Tuning a minibinder against a Streptomyces RCK domain protein

The target, an RCK C-terminal domain-containing protein from Streptomyces: MRLEVQVASGAGNLRSLQGWLRSDPQVRRSATVEVRGSSPRPGEMGTALDVLQLVTGNGWSAASFVLALVAWRQTRPQRPRVEIRRGDTVIILTDCLPEEIERATRALDADEGGEEEQAQ

The starting design, a 91-residue minibinder: QNSLKKARKKKIKRERKALINFIRFQRNLVRRLLKELGPKSPELRRKAEEYLDKLDRFEEEARKATSPEDFKRMRQELIKDVIEIIEMYRQ

The target's site has a hydrophobic middle, including W20, F65, L67, A68, V70 and A71. At one end are D24 and the loop from N58 to S61. At the other are Q74, R79 and the stretch from D95 to E102. The binder lays its first and third helices across this surface. Each step mutates the current lead, meaning the best design so far. All structures and changes in binding are predicted, not measured.

We begin with E36A/I83D/R90Y, under which the interface is predicted to become far weaker. No reliable bound structure emerges, so only the old contacts offer clues. The binder's I83 sits against target L67, P98, I101 and E102, while its R90 hydrogen-bonds to the backbone of target R79, D95 and C96. Burying aspartate in a mostly greasy patch is probably costly, and tyrosine is unlikely to reproduce arginine's bonds. The starting design remains the lead.

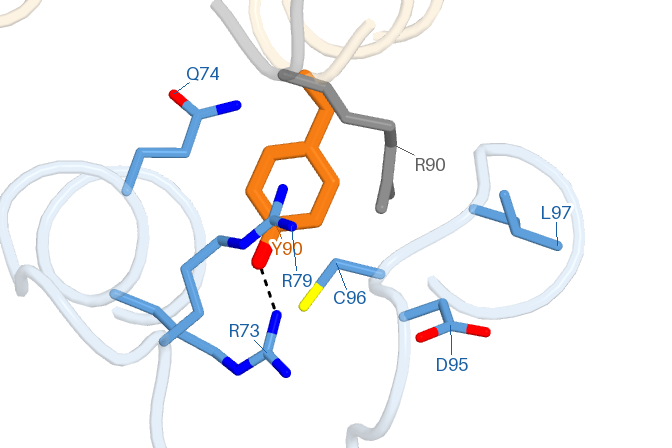
R90Y near target R79, D95 and C96, with the old side chain in gray, the new one in orange and target residues in blue. In every panel, a dashed line is a polar contact in that particular model; the text counts only contacts that most of the models share.

With R32Y/R90A, predicted binding deteriorates. The binder's Y32 still touches target W20 and S23 but lacks the hydrogen bonds arginine makes to them. Its A90 keeps the backbone bond to target R79 but cannot reach D95 or C96. Lost polar contacts are a plausible cause, and neither mutation is kept.

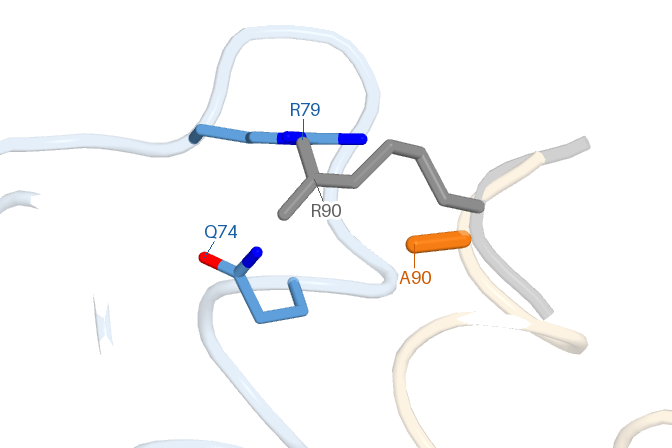
R90A beside target Q74 and R79, with the old binder laid onto the new pose.

The I79Y/E87D/Y89I variant looks, in prediction, like a worse binder than the current lead. The binder's Y79 gains contact with target A63 and L67 and a hydrogen bond to T105, while its D87 stays against target P98. However, binder position 89 loses its backbone bond to target R79, and the salt bridge from binder R75 to target D109 disappears. The losses may outweigh the gains.

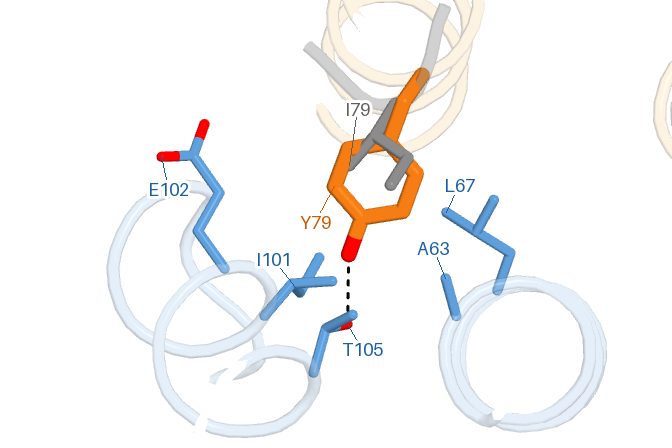
I79Y with target A63, L67 and T105.

For F25H/V82W/I86V, the computed change in binding is a large decrease. Histidine at binder position 25 makes new hydrogen bonds to target D24 and S64 but gives up V27, W60, F65 and A68. The binder's shorter V86 loses target V70 and A71. Its bulky W82 rests on target L67 as neighboring binder I83 loses that contact. Poorer hydrophobic packing seems likely, though no single mutation can be blamed.

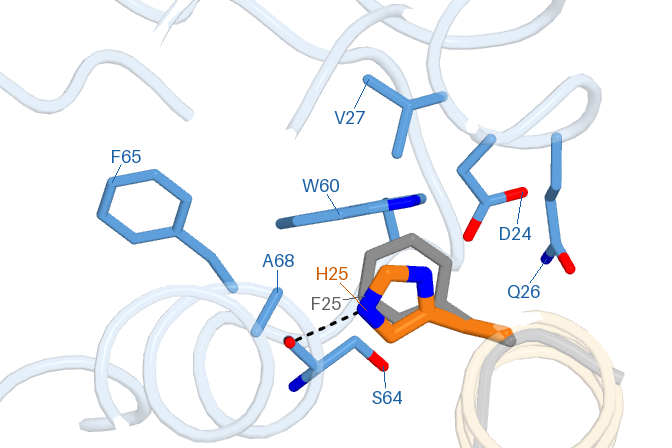
F25H among target D24, V27, W60, S64 and F65.

The A18T/R75H variant shows improved predicted binding. Where the binder's A18 touches only target G59, threonine also reaches W60 and S61. The binder's H75 trades the salt bridge with target D109 for a hydrogen bond to S61. Both helices now engage the same target loop, which may steady this end of the interface. The pair is carried forward as the current lead.

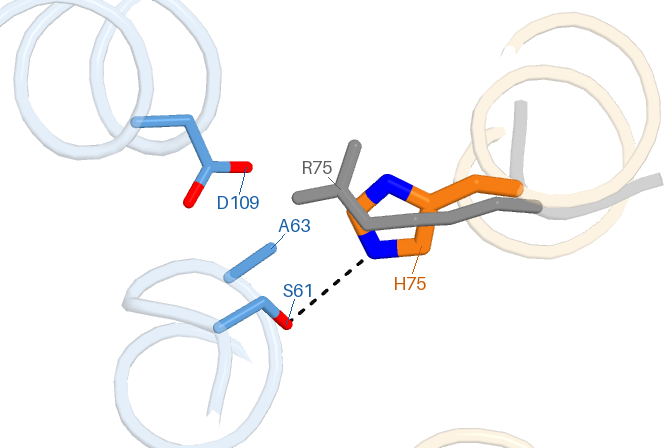
R75H with target S61, A63 and D109.

The R32K/Q76R/E87Y mutant is expected to bind about as well as the current lead. The binder's K32 preserves arginine's contacts with target W20 and S23, and its Y87 adds target L97. Its R76 bonds to target T105 but approaches the like-charged R106, while binder R90 loses its bond to target C96. These effects may cancel, and the lead stays as it is.

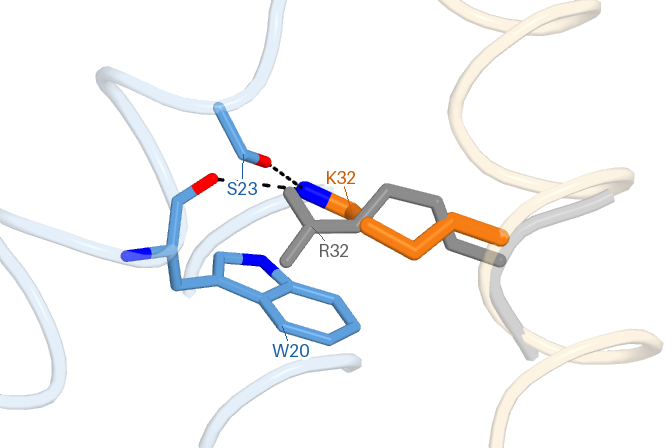
R32K beside target W20 and S23.

Under K17R/F25Y, the modelled interface becomes neither appreciably stronger nor weaker. Binder position 17 only grazes target N58 and G59 with either side chain. The binder's Y25 loses a backbone bond to target Q26 but keeps phenylalanine's packing partners, suggesting that the pocket tolerates an added hydroxyl. Neither mutation is adopted.

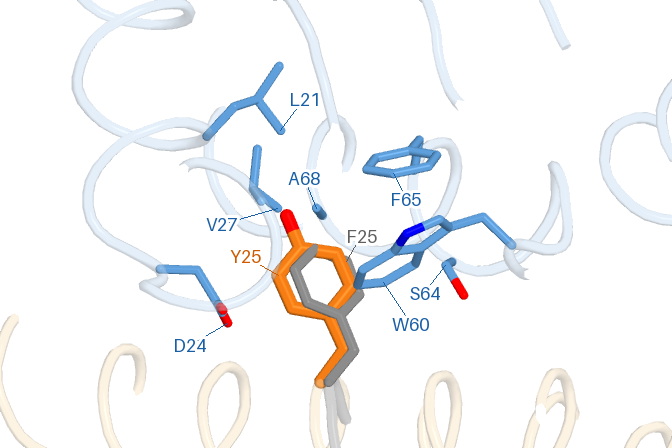
F25Y among target D24, V27, W60, F65 and A68.

With I86T/Y89L/R90K, computed binding falls relative to the current lead. The binder's K90 still bonds to the backbone of target D95 and C96, but neither it nor binder L89 holds target R79. The smaller, more polar T86 of the binder keeps target V70 and loses Q74. Binder L37 also leaves target Q74 and T75, so this whole end appears to loosen.

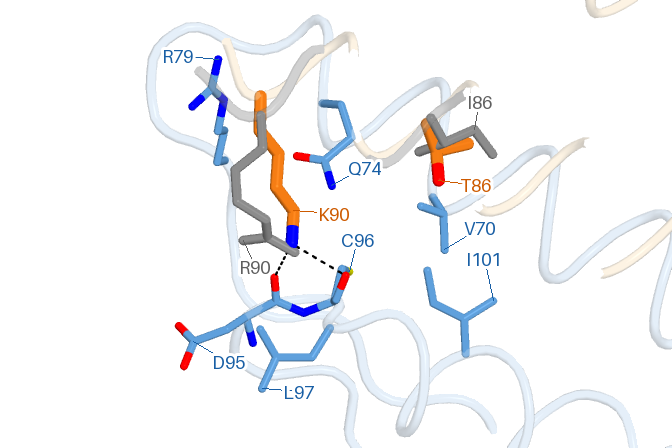
R90K and I86T with target V70, Q74, R79, D95 and C96.

The F22L/R32K/R90N variant is predicted to be a poorer binder than the current lead. The binder's F22 spans target A63, S64 and L67, whereas leucine reaches only S64. Its N90 bonds to target Q74 and R79 but falls short of D95 and C96. Since binder K32 again preserves its contacts, the two other, shortened side chains are the likelier causes.

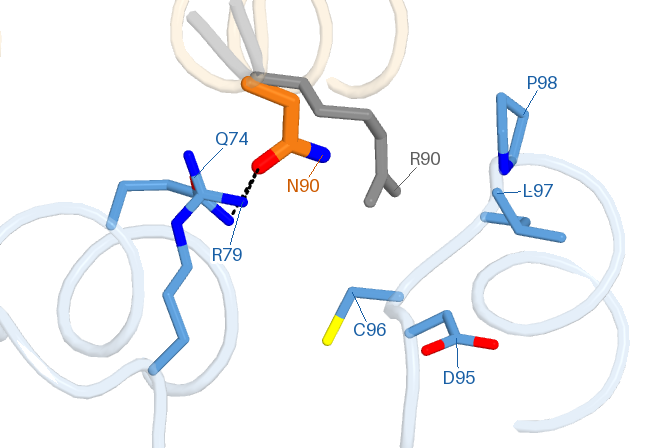
R90N with target Q74, R79, D95 and C96.

For Q26Y/R32I/I86E, the prediction is a steep drop in binding. There is no trustworthy bound structure to inspect. In the lead, binder I86 lies against target V70 and Q74, where a partly buried glutamate would probably be unfavorable. Isoleucine also cannot make the side-chain hydrogen bonds of binder R32. The binder's Q26 merely skims target S64 and L67, leaving tyrosine's role unclear.

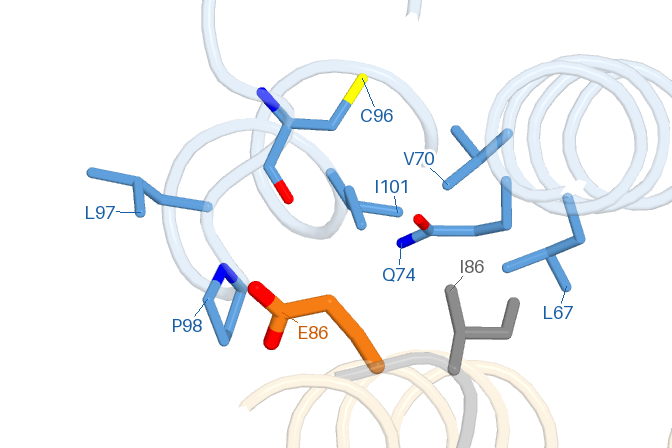
I86E laid onto the earlier design's pose, near target V70, Q74 and P98.

The Q26H/I83F/Y89H variant shows greatly reduced binding in the prediction. The binder's H26 settles against target S64 and L67, but its H89 loses the bond to target R79 and finds no lasting partner. Its F83 picks up target L97 while leaving L67 and E102. Phenylalanine is hydrophobic too, so shape may matter here as much as greasiness.

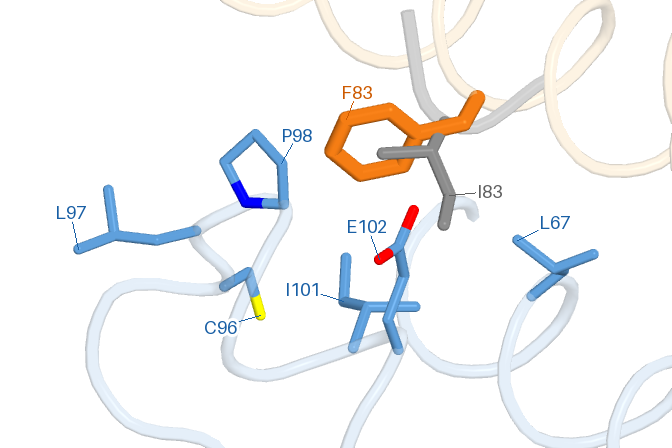
I83F with target L67, L97, P98, I101 and E102.

The F25L/E36L/I79T mutant is expected to bind more tightly than the current lead. The binder's L25 keeps target D24, W60, S64 and F65, though it loses Q26, V27 and A68. Its L36 replaces a hydrogen bond to target W20 with nonpolar contact, and position 79 of the binder moves from target A63 to L67. Binder N21 also gains target W60. Better coverage of the tryptophans may explain the gain, but no mutation is tested alone. All three join the current lead.

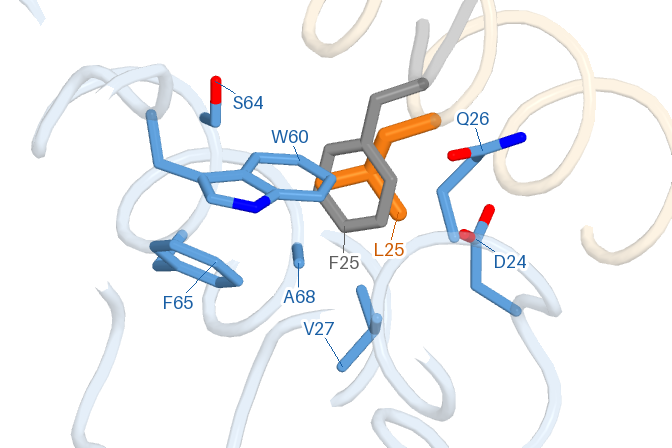
F25L among target D24, W60, S64 and F65.

Under L36I/I83P, the interface is predicted to weaken sharply. The binder's I36 keeps target W20 and adds T75, but its P83 leaves target L67 and only brushes P98, I101 and E102. The whole binder shifts, pulling its T18 off target G59 and W60. Proline lacks the backbone NH that a helix needs, so it may distort the third helix as well as vacating the patch.

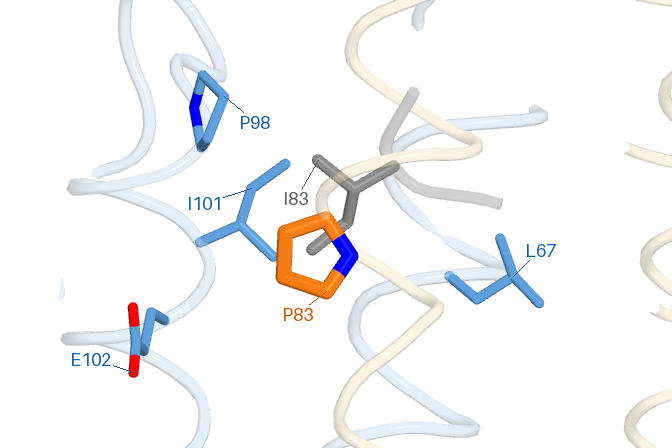
I83P with target L67, P98, I101 and E102.

With N28F/L36F, modelled binding declines. The binder's F28 lies against target S23 and D24 but cannot donate asparagine's hydrogen bond to D24. Its F36 touches target T75 instead of W20. Each larger ring seems to give up a well-matched contact for a less useful one.

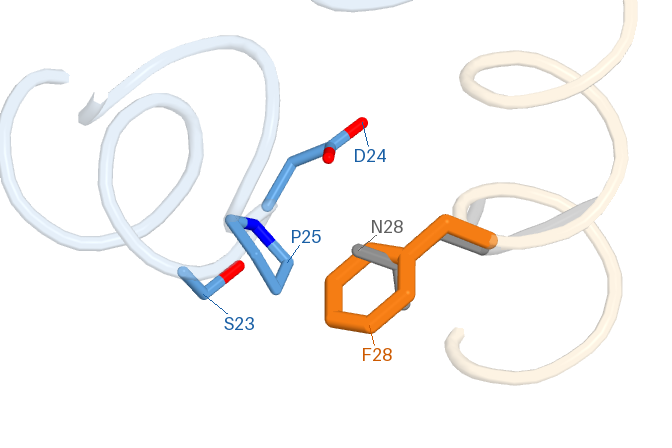
N28F beside target S23, D24 and P25.

The F22V/H75E variant looks like a far worse binder than the current lead in the computation. The binder's V22 meets target G59 and S61 in place of S64 and L67, and its E75 loses the bond to target S61 with nothing in return. The binder again shifts, and its T18 leaves target G59 and W60. One or both of the original residues probably help hold it in register.

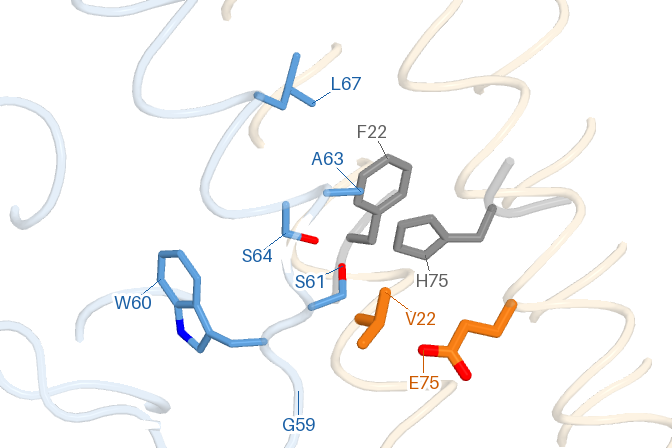
F22V and H75E with target G59, S61, S64 and L67.

For L37R/I83L, the computed result is a large loss of binding. The binder's R37 gives up target Q74 and makes no stable contact. Its L83 keeps target L67, I101 and E102 but loses P98, and at the far end binder T18 and N21 lose target W60. The altered branching may affect how the helix sits, although the local changes do not fully explain so large a drop.

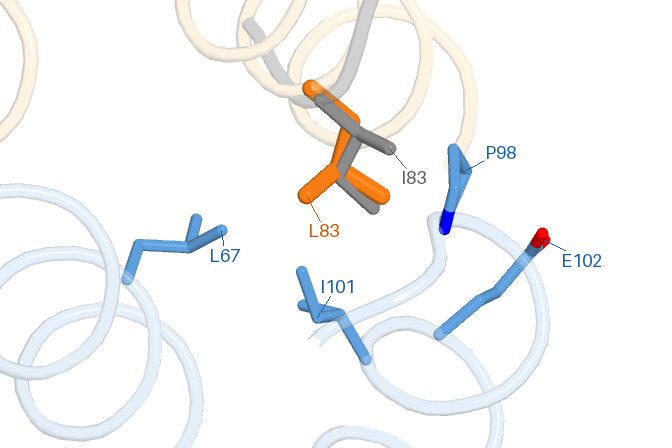
I83L with target L67, P98, I101 and E102.

The best design overall carries A18T/F25L/E36L/R75H/I79T. It has a confidently modelled interface and is predicted to bind far better than the starting design.

Its sequence: QNSLKKARKKKIKRERKTLINFIRLQRNLVRRLLKLLGPKSPELRRKAEEYLDKLDRFEEEARKATSPEDFKRMHQELTKDVIEIIEMYRQ

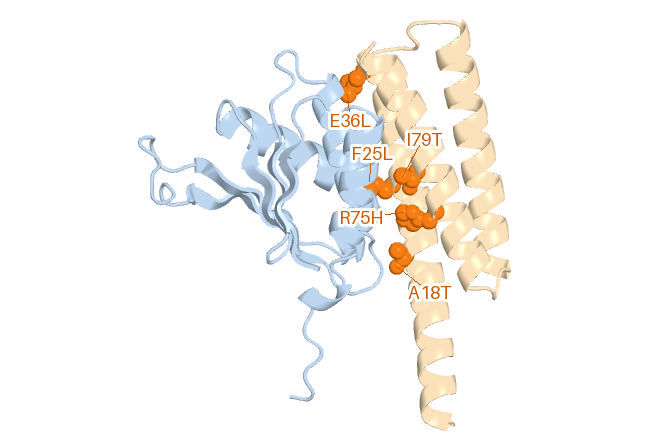
The final complex, with the target in pale blue, the binder in pale orange and side chains that differ from the start as orange spheres.

Because every step combines mutations, the preferences of individual positions are inferences. The predictions favor a closely fitted hydrophobic center: binder F22 and V82 on target L67, binder I83 between target L67, P98 and I101, and binder I86 against target V70 and Q74. Every variant that replaces F22, I83 or I86 fares worse, even when the substitution is conservative. Binder position 25 is more flexible, accepting leucine, phenylalanine or tyrosine against target W60 and F65, while leucine at binder position 36 suits target W20.

Around that center, the predictions favor polar side chains of the right reach. These are binder T18 and H75 at the target's G59 to S61 loop, binder N28 at target D24, arginine or lysine at binder position 32 for the backbone of target W20, and arginine at binder position 90. They argue against charges in the hydrophobic center, proline within the third helix, rings that displace rim hydrogen bonds, and replacing the binder's Y89 or R90.